Substitutions in an antibody Fv against the biotin-binding subunit of Fervidicoccus fontis carboxyl transferase

Target: MVVVTSKVPGKIVDILVKDGDEVKKNQVLLKIESMKMIIETRSPKDGKVEKIFVSKGDFVQKDKPLLEIS

Starting Fv, numbered sequentially along each chain: VH: EVQLVESGGGLVQPGGSLRLSCAASGFTDISPYYHWVRQAPGKGLEWVAGIRTDNGNTYYADSVKGRFTISADTSKNTAYLQMNSLRAEDTAVYYCARGEPGNILYFAYWGQGTLVTVSS VL: DIQMTQSPSSLSASVGDRVTITCRASQFIYSFTFAWYQQKPGKAPKLLIYGASTLQSGVPSRFSGSGSGTDFTLTISSLQPEDFATYYCQQGRSNPYTFGQGTKVEIK

Backbone model:
């Protein structure tokens, strides 16, 4: 069980998974626009998306909890 | 100024149906998360349903699964709760609730509530 | 489902008293998923504390929250007349979201 946090401040521009999805290590979970760049947030392991804590359009700071992978 | 306003409550017989509405105004987020929370007379708070509008996913308490349906019309900034097969134990004040933009884990904003009474 | 159990269910206190209410989760929750609410009769609940310990804007500093994991505490350092209400804890870690059963704080 791991909480995936943002590595950068920015705006959530896309969420590519939903609660209950199976994911693989390195699968892109969501995208953050930071300083005019699109930064991909990838799964640290194989697992299941338990809860997504953020919504498309939200502004997040570095270290904001984004989702939980079990 | 932000506001949530519930409507649609009333008296209904067991087995009946009601549709509740929650009109939201003044919020700036494009993908809001709406919740319904109810409170039976003299009792505590019970979360009933939630909808995440960025993907349309819905979530229900076990007590209402299969009988209640949450939905939203983002163009109208309105959430709905369709309540079917109503039972006496569904008698409660129903609150619409949501968090601040970007916060979906707790309820910073609540409507005034609308009373649903299920009685013969 | 995560059950939230408050203690005590009710208490009587005088103005000026220190009041402590506890909430226990049936399993581990992240502090950022935990909140406290105040509710007065005939009114909607009001968010007091989020993230276990952060006061919502406009909440007096006599309110404080602490705890992590399974054990959380709300403290009112010096009870005021406007604090006589029912208090609820809540977790947002998993669906269904759940509340404690409530703690009613009454005038002694």
């Amino acid at each position: 069980m791991v909480v995936v946090t943002s590595k950068v401040p920015g705006k959530i521009v896309d969420i590519l998974v939903k609660d209950g999805d199976e994911v693989k290590k390195n699968q892109v979970l969501l995208k953050i626009e930071s300083m005019k760049m699109i930064i991909e947030t990838r799964s640290p392991k194989d697992g299941k998306v338990e809860k997504i804590f953020v919504s498309k359009g939200d502004f997040v700071q570095k270290d904001k909890p984004l989702l939980e992978i079990s | 100024e932000v506001q949530l306003v519930e409507s649609g409550g009333g008296l209904v017989q067991p087995g009946g149906s009601l549709r509740l509405s929650c009109a939201a105004s003044g919020f700036t987020d494009i993908s809001p998360y709406y919740h319904w929370v109810r409170q039976a007379p003299g009792k505590g708070l019970e979360w009933v349903a939630g909808i995440r509008t960025d993907n349309g996913n819905t979530y229900y308490a076990d007590s209402v699964k299969g009988r209640f349906t949450i939905s939203a019309d983002t163009s109208k900034n309105t959430a709905y709760l369709q309540m079917n097969s109503l039972r006496a134990e569904d008698t409660a004040v129903y609150y619409c609730a949501r968090g601040e933009p970007g916060n979906i884990l707790y309820f910073a904003y609540w409507g005034q509530g609308t009373l649903v009474t299920v009685s013969s | 489902d995560i059950q939230m159990t408050q203690s005590p269910s009710s208490l009587s206190a005088s103005v000026g008293d220190r009041v402590t209410i506890t909430c226990r989760a049936s399993q581990f929750i992240y502090s950022f998923t935990f909140a406290w609410y105040q509710q007065k009769p005939g009114k909607a609940p009001k968010l007091l504390i989020y993230g276990a310990s952060t006061l919502q804007s406009g909440v007096p500093s006599r309110f404080s929250g602490s705890g992590s994991g399974t054990d959380f505490t709300l403290t009112i350092s010096s009870l005021q007349p406007e604090d006589f209400a029912t208090y609820y804890c809540q977790q947002g870690r998993s669906n269904p979201y759940t509340f404690g059963q409530g703690t009613k704080v009454e005038i002694k």

Nothing here is measured in a lab: every structure and every effect is a computed prediction.

Trial 1. Introducing heavy p.Gly99Thr + light p.Gly92Ser sharply decreases predicted affinity. Heavy 99, in CDR-H3, has no stable target contact either way, and light 92, in CDR-L3, only grazes target Lys51. Elsewhere, heavy Arg52 loses its packing and hydrogen bond with target Ile52, and heavy Ser31 lets go of the target Lys56 backbone, despite new packing on target Val54 and Ser55. Replacing glycines may shift the loops indirectly.

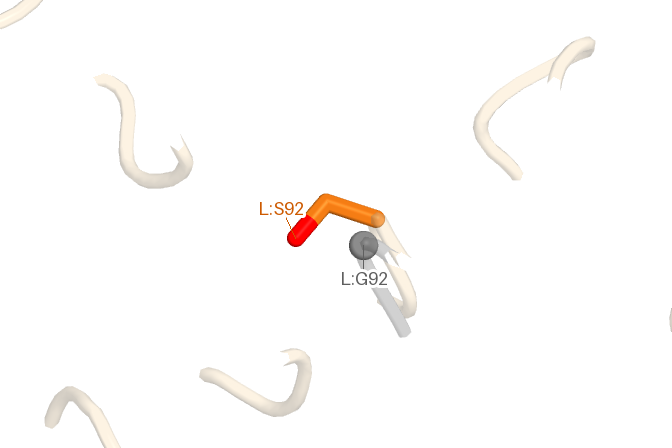
Light p.Gly92Ser, with the old side chain gray and the new one orange; target residues, blue in close-ups, are too distant to appear here. Dashes in these pictures mark polar contacts in a single prediction; the text goes by what most predictions agree on, which may be fewer bonds.

Trial 2. All told, the light p.Phe32Tyr + light p.Arg93Lys variant is predicted to bind much more weakly. In CDR-L1, Tyr32 still packs against target Phe53 and Pro65, and in CDR-L3, Lys93 keeps the salt bridge to target Glu68. Light Tyr30 stops packing on that glutamate, while light Gly92 gains a backbone hydrogen bond to target Lys51. Such modest changes hardly explain the drop.

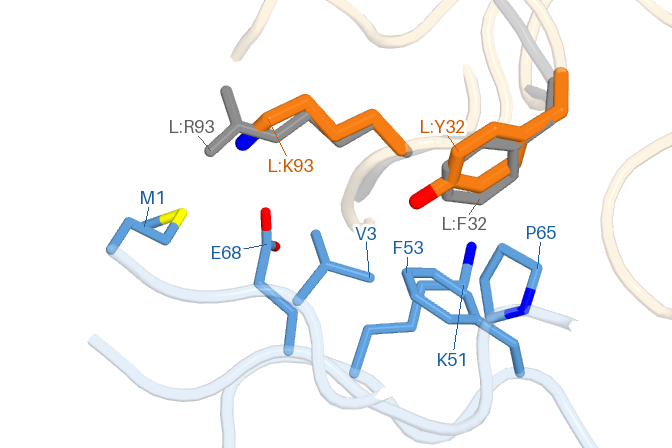
Light p.Phe32Tyr + light p.Arg93Lys with target Lys51, Phe53, Pro65 and Glu68.

Trial 3. Our calculations indicate that heavy p.Ser31Lys + light p.Phe32Met disfavors complex formation. In CDR-H1, Lys31 loses serine's hydrogen bond to the target Lys56 backbone, and heavy Asp54 loses its bond there too. Light Met32 retains target Phe53 and Pro65 and also reaches Lys64, but replaces a rigid ring with a flexible chain. Either substitution could be responsible.

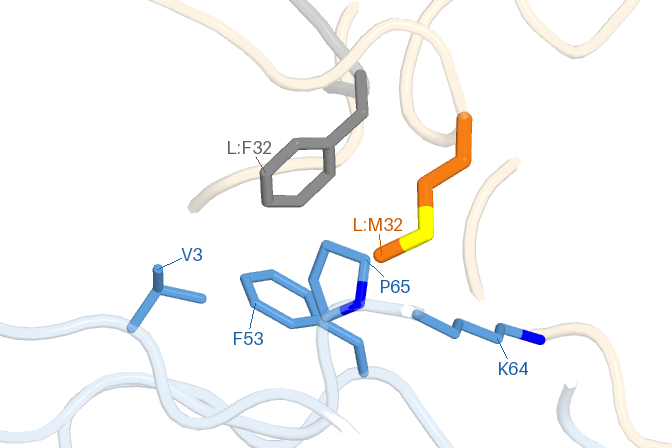
Light p.Phe32Met with target Val3, Phe53, Lys64 and Pro65.

Trial 4. Heavy p.Asn55Asp is roughly neutral for predicted binding. This CDR-H2 residue only brushes target Lys18 as either amide or acid, so the new negative charge seems to find no close partner. The starting design remains the running best.

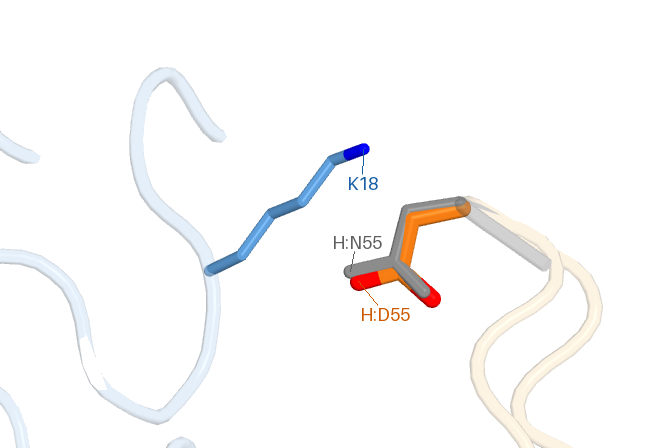
Heavy p.Asn55Asp beside target Lys18.

Trial 5. For the heavy p.Gly102Ser + light p.Tyr97Lys variant, the modelled interface binds far worse. In CDR-H3, Ser102 keeps the backbone hydrogen bond to target Lys64, adds packing on target Asp58 and bonds to the target Phe59 backbone. In CDR-L3, however, a tyrosine that packs on and hydrogen-bonds to target Lys51 gives way to a positive charge close to that lysine. Repulsion is a plausible cause, though not an isolated one.

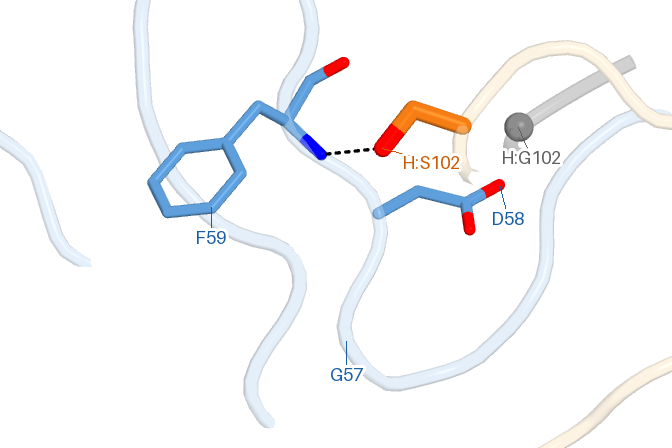
Heavy p.Gly102Ser with target Gly57, Asp58 and Phe59.

Trial 6. Predicted affinity after heavy p.Asn55Asp + light p.Tyr97Glu is improved. Light Glu97 trades tyrosine's contacts for a salt bridge with target Lys51, which also gains a hydrogen bond to the light Gly92 backbone. Heavy Asp55 now packs on target Lys18, and heavy Ile104 on target Val54. Since Asp55 alone is neutral, the complementary charge at light 97 is the likelier driver. Both substitutions enter the running best.

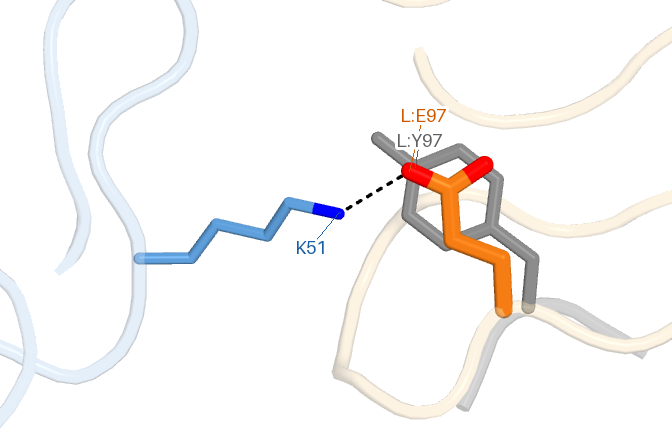
Light p.Tyr97Glu beside target Lys51.

Trial 7. Introducing heavy p.Pro101Leu + light p.Glu97Tyr lowers predicted affinity. In CDR-H3, Leu101 packs on target Gly57 and Asp58, where proline has no lasting contact. Tyr97 restores its earlier contacts with target Lys51, but the salt bridge and the light Gly92 hydrogen bond both go. This fits a preference for an acid at light 97, although the leucine may also cost something.

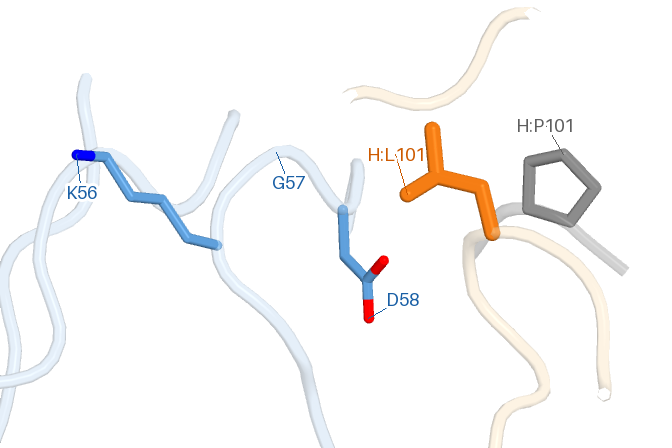
Heavy p.Pro101Leu with target Lys56, Gly57 and Asp58.

Trial 8. All told, the heavy p.Gly99Thr + light p.Pro96Leu variant is expected to bind more strongly. Neither position holds a target contact before or after. Next to Leu96 in CDR-L3, though, the light Ser94 backbone now hydrogen-bonds to target Lys51, and light Asn95 to target Asp19. Heavy Pro32 gains packing on target Ser55, while heavy Ser31 and Asp54 release target Lys56. Removing the proline may let CDR-L3 settle closer, but credit cannot be divided. Both substitutions are carried forward.

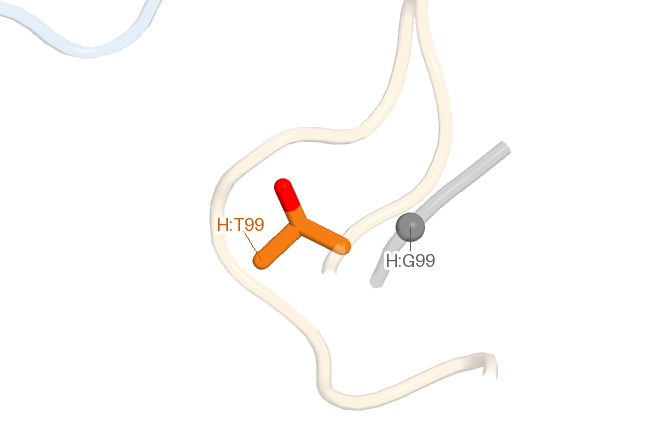
Heavy p.Gly99Thr, with no target residue near enough to draw.

Trial 9. Our calculations indicate that heavy p.Pro32His + heavy p.Ile104Leu strongly disfavors complex formation. In CDR-H1, His32 loses proline's packing on target Ser55, while in CDR-H3, Leu104 covers target Phe53 and Val54 just as isoleucine does. Losing proline's rigidity or isoleucine's beta branch could matter, but the contacts explain little of so large a decline.

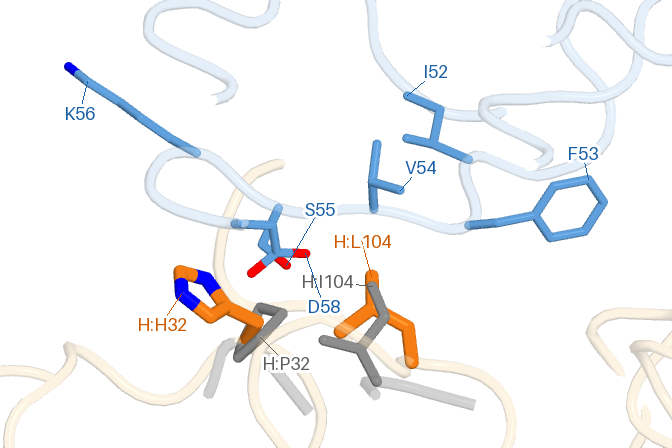
Heavy p.Pro32His + heavy p.Ile104Leu with target Phe53, Val54, Ser55 and Lys56.

Trial 10. Light p.Phe32Leu is highly unfavorable for predicted binding. Phenylalanine lies against target Phe53 and Pro65; with leucine, the complex has no reliable modelled arrangement. This lone substitution suggests that hydrophobicity is not enough and that the broad, flat ring matters. The tyrosine and methionine variants also fare worse, though each carries another change.

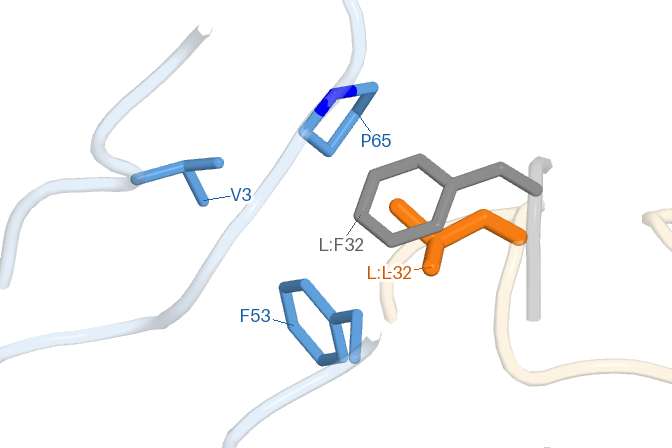
Light p.Phe32Leu with target Val3, Phe53 and Pro65.

Trial 11. For the heavy p.Leu105Met variant, the interface is computed to bind much worse. This CDR-H3 residue still packs on target Phe53, but neighboring heavy Ile104 loses target Val54. Leucine's compact, branched shape may seat this stretch of loop better than flexible methionine.

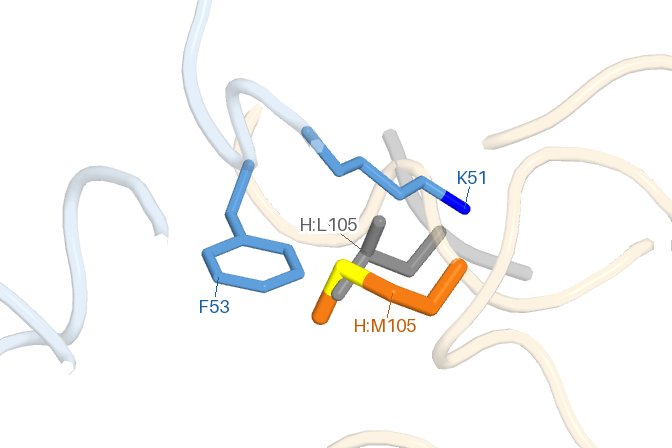
Heavy p.Leu105Met with target Lys51 and Phe53.

Trial 12. Predicted affinity after heavy p.Pro101Met + light p.Tyr30Lys is greatly reduced, and no dependable binding mode emerges. Heavy Pro101 merely skims target Asp58, whereas light Tyr30, in CDR-L1, packs on target Val3 and Glu68 and hydrogen-bonds to the latter. Lysine could in principle pair with that acid, but lacks the ring. Losing tyrosine is the more obvious suspect, without clearing the methionine.

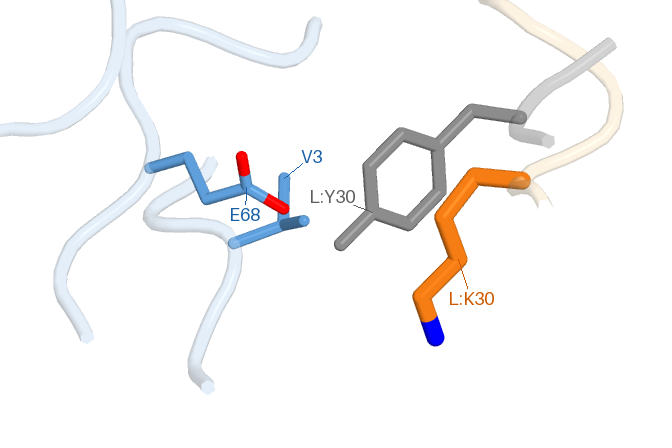
Light p.Tyr30Lys with target Val3 and Glu68.

Trial 13. Introducing heavy p.Asn103Ser + light p.Glu97Tyr greatly decreases predicted affinity and leaves the Fv's placement uncertain. Heavy Asn103, in CDR-H3, has only a glancing contact with target Lys64, while light Glu97 supplies the salt bridge to target Lys51. Removing the acid probably hurts, but earlier Tyr97 designs do form a modelled interface, so Ser103 or the changed background may contribute.

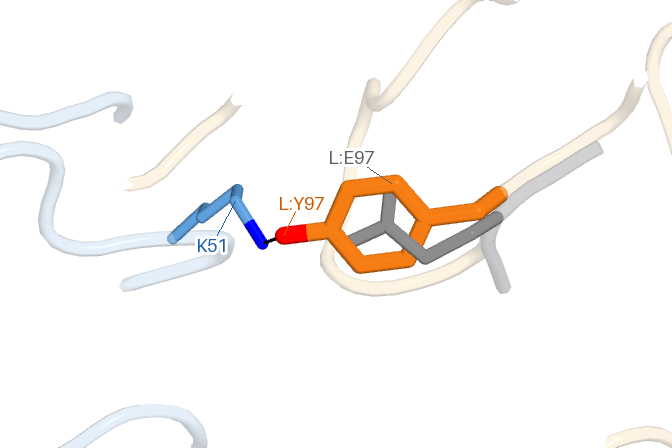
Light p.Glu97Tyr beside target Lys51.

Trial 14. All told, the heavy p.Leu105Trp + light p.Ser94Gly variant is predicted to bind far more weakly, with no trustworthy docking geometry. Tryptophan may be too bulky for leucine's place against target Phe53. Light Ser94 bonds to target Lys51 through its backbone, which glycine retains, but added flexibility could unsettle CDR-L3. The effects cannot be separated.

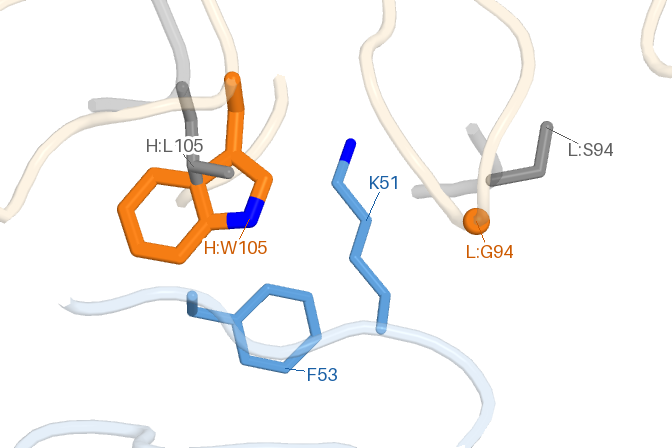
Heavy p.Leu105Trp + light p.Ser94Gly laid onto the earlier design's pose, with target Lys51 and Phe53.

Trial 15. Our calculations indicate that heavy p.Arg52Leu + heavy p.Gly102Asn strongly disfavors complex formation, and the partners cannot be placed with confidence. In CDR-H2, Arg52 packs on target Ile52 and hydrogen-bonds to the backbone of target Ile52 and Val54, bonds that a leucine side chain cannot make. Heavy Gly102 by now bonds through its backbone to target Asp58, and asparagine might distort that turn. Either change could account for the loss.

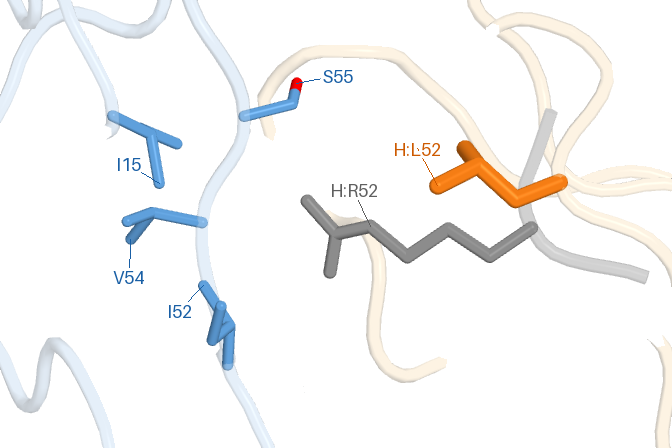
Heavy p.Arg52Leu laid onto the earlier design's pose, with target Ile15, Ile52, Val54 and Ser55.

Trial 16. Light p.Gly92Ser is favorable for predicted binding and joins the running best. Serine keeps glycine's backbone hydrogen bond to target Lys51 and adds one from its hydroxyl, the likely source of the gain. In trial 1, this same serine, also alongside heavy Thr99, hardly reaches the lysine. Light Leu96 and Glu97 may since have positioned CDR-L3 so that the hydroxyl is useful.

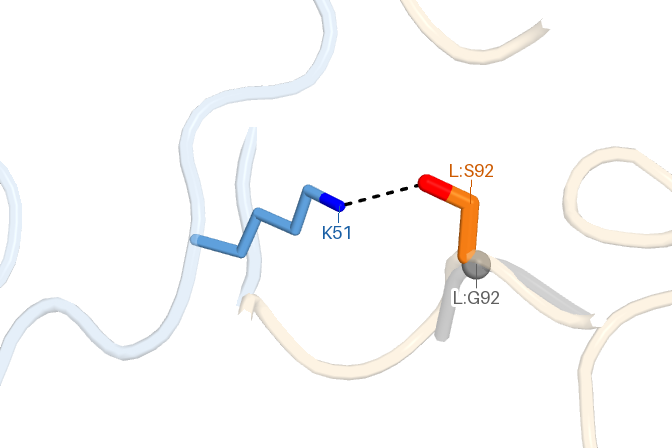
Light p.Gly92Ser beside target Lys51.

Trial 17. For the heavy p.Pro101Arg variant, the modelled interface binds about the same. Where proline just brushes target Asp58, arginine forms a salt bridge, packs on target Gly57 and Asp58, and hydrogen-bonds to target Ser55 and the Lys56 backbone. The cost of desolvating and ordering a long charged side chain may cancel those gains. The running best keeps proline.

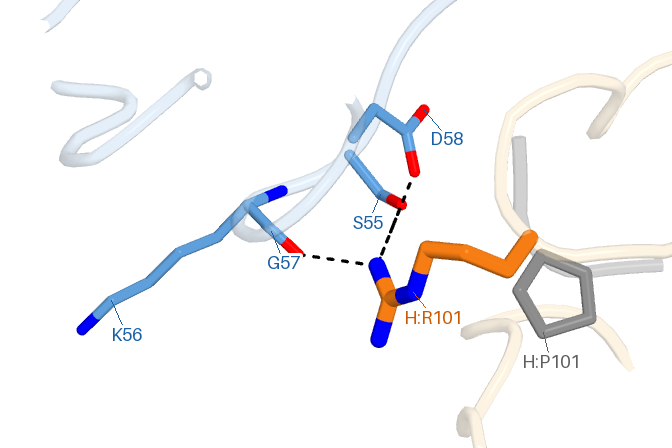
Heavy p.Pro101Arg with target Ser55, Lys56, Gly57 and Asp58.

The overall best is the trial 16 design, carrying heavy p.Asn55Asp + heavy p.Gly99Thr + light p.Gly92Ser + light p.Pro96Leu + light p.Tyr97Glu. Its interface is confidently modelled, and it is predicted to bind far better than the start.

Final Fv: VH: EVQLVESGGGLVQPGGSLRLSCAASGFTDISPYYHWVRQAPGKGLEWVAGIRTDDGNTYYADSVKGRFTISADTSKNTAYLQMNSLRAEDTAVYYCARTEPGNILYFAYWGQGTLVTVSS VL: DIQMTQSPSSLSASVGDRVTITCRASQFIYSFTFAWYQQKPGKAPKLLIYGASTLQSGVPSRFSGSGSGTDFTLTISSLQPEDFATYYCQQSRSNLETFGQGTKVEIK

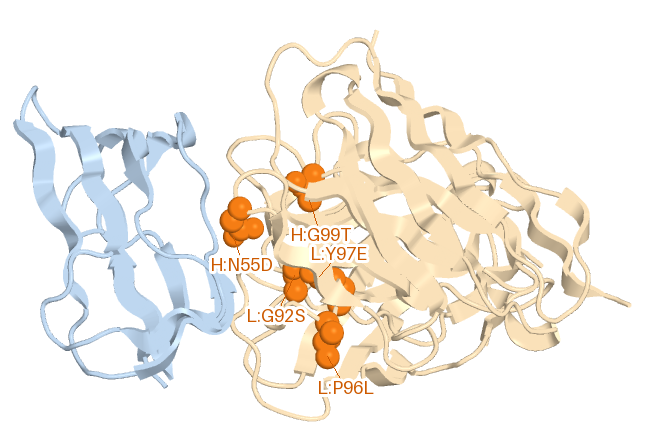
The final complex, with the target pale blue, the binder pale orange and side chains that differ from the start as orange spheres.

The predictions favor a binder that surrounds target Lys51 with complementary polar groups: an acid at light 97, a small hydroxyl at light 92, and the backbone of light 92 and 94. Light Asn95 packs on that lysine and, like heavy Tyr59, hydrogen-bonds to target Asp19. Beside this, target Phe53 appears to want closely fitted hydrophobic partners, namely an aromatic ring at light Phe32 and branched side chains at heavy Ile104 and Leu105. The favored design also keeps heavy Arg52 to bond with the backbone of target Ile52 and Val54, and light Tyr30 and Arg93 to meet target Glu68, though these are only tested in paired substitutions.

The predictions argue against a positive charge near target Lys51 and against even conservative swaps around target Phe53. Extra contacts from heavy 101 to target Asp58 bring no computed benefit. Positions that do not touch the target, such as heavy 99 and light 96, may still shape the loops that do, so a substitution that fares poorly in one background can be worth retesting in another.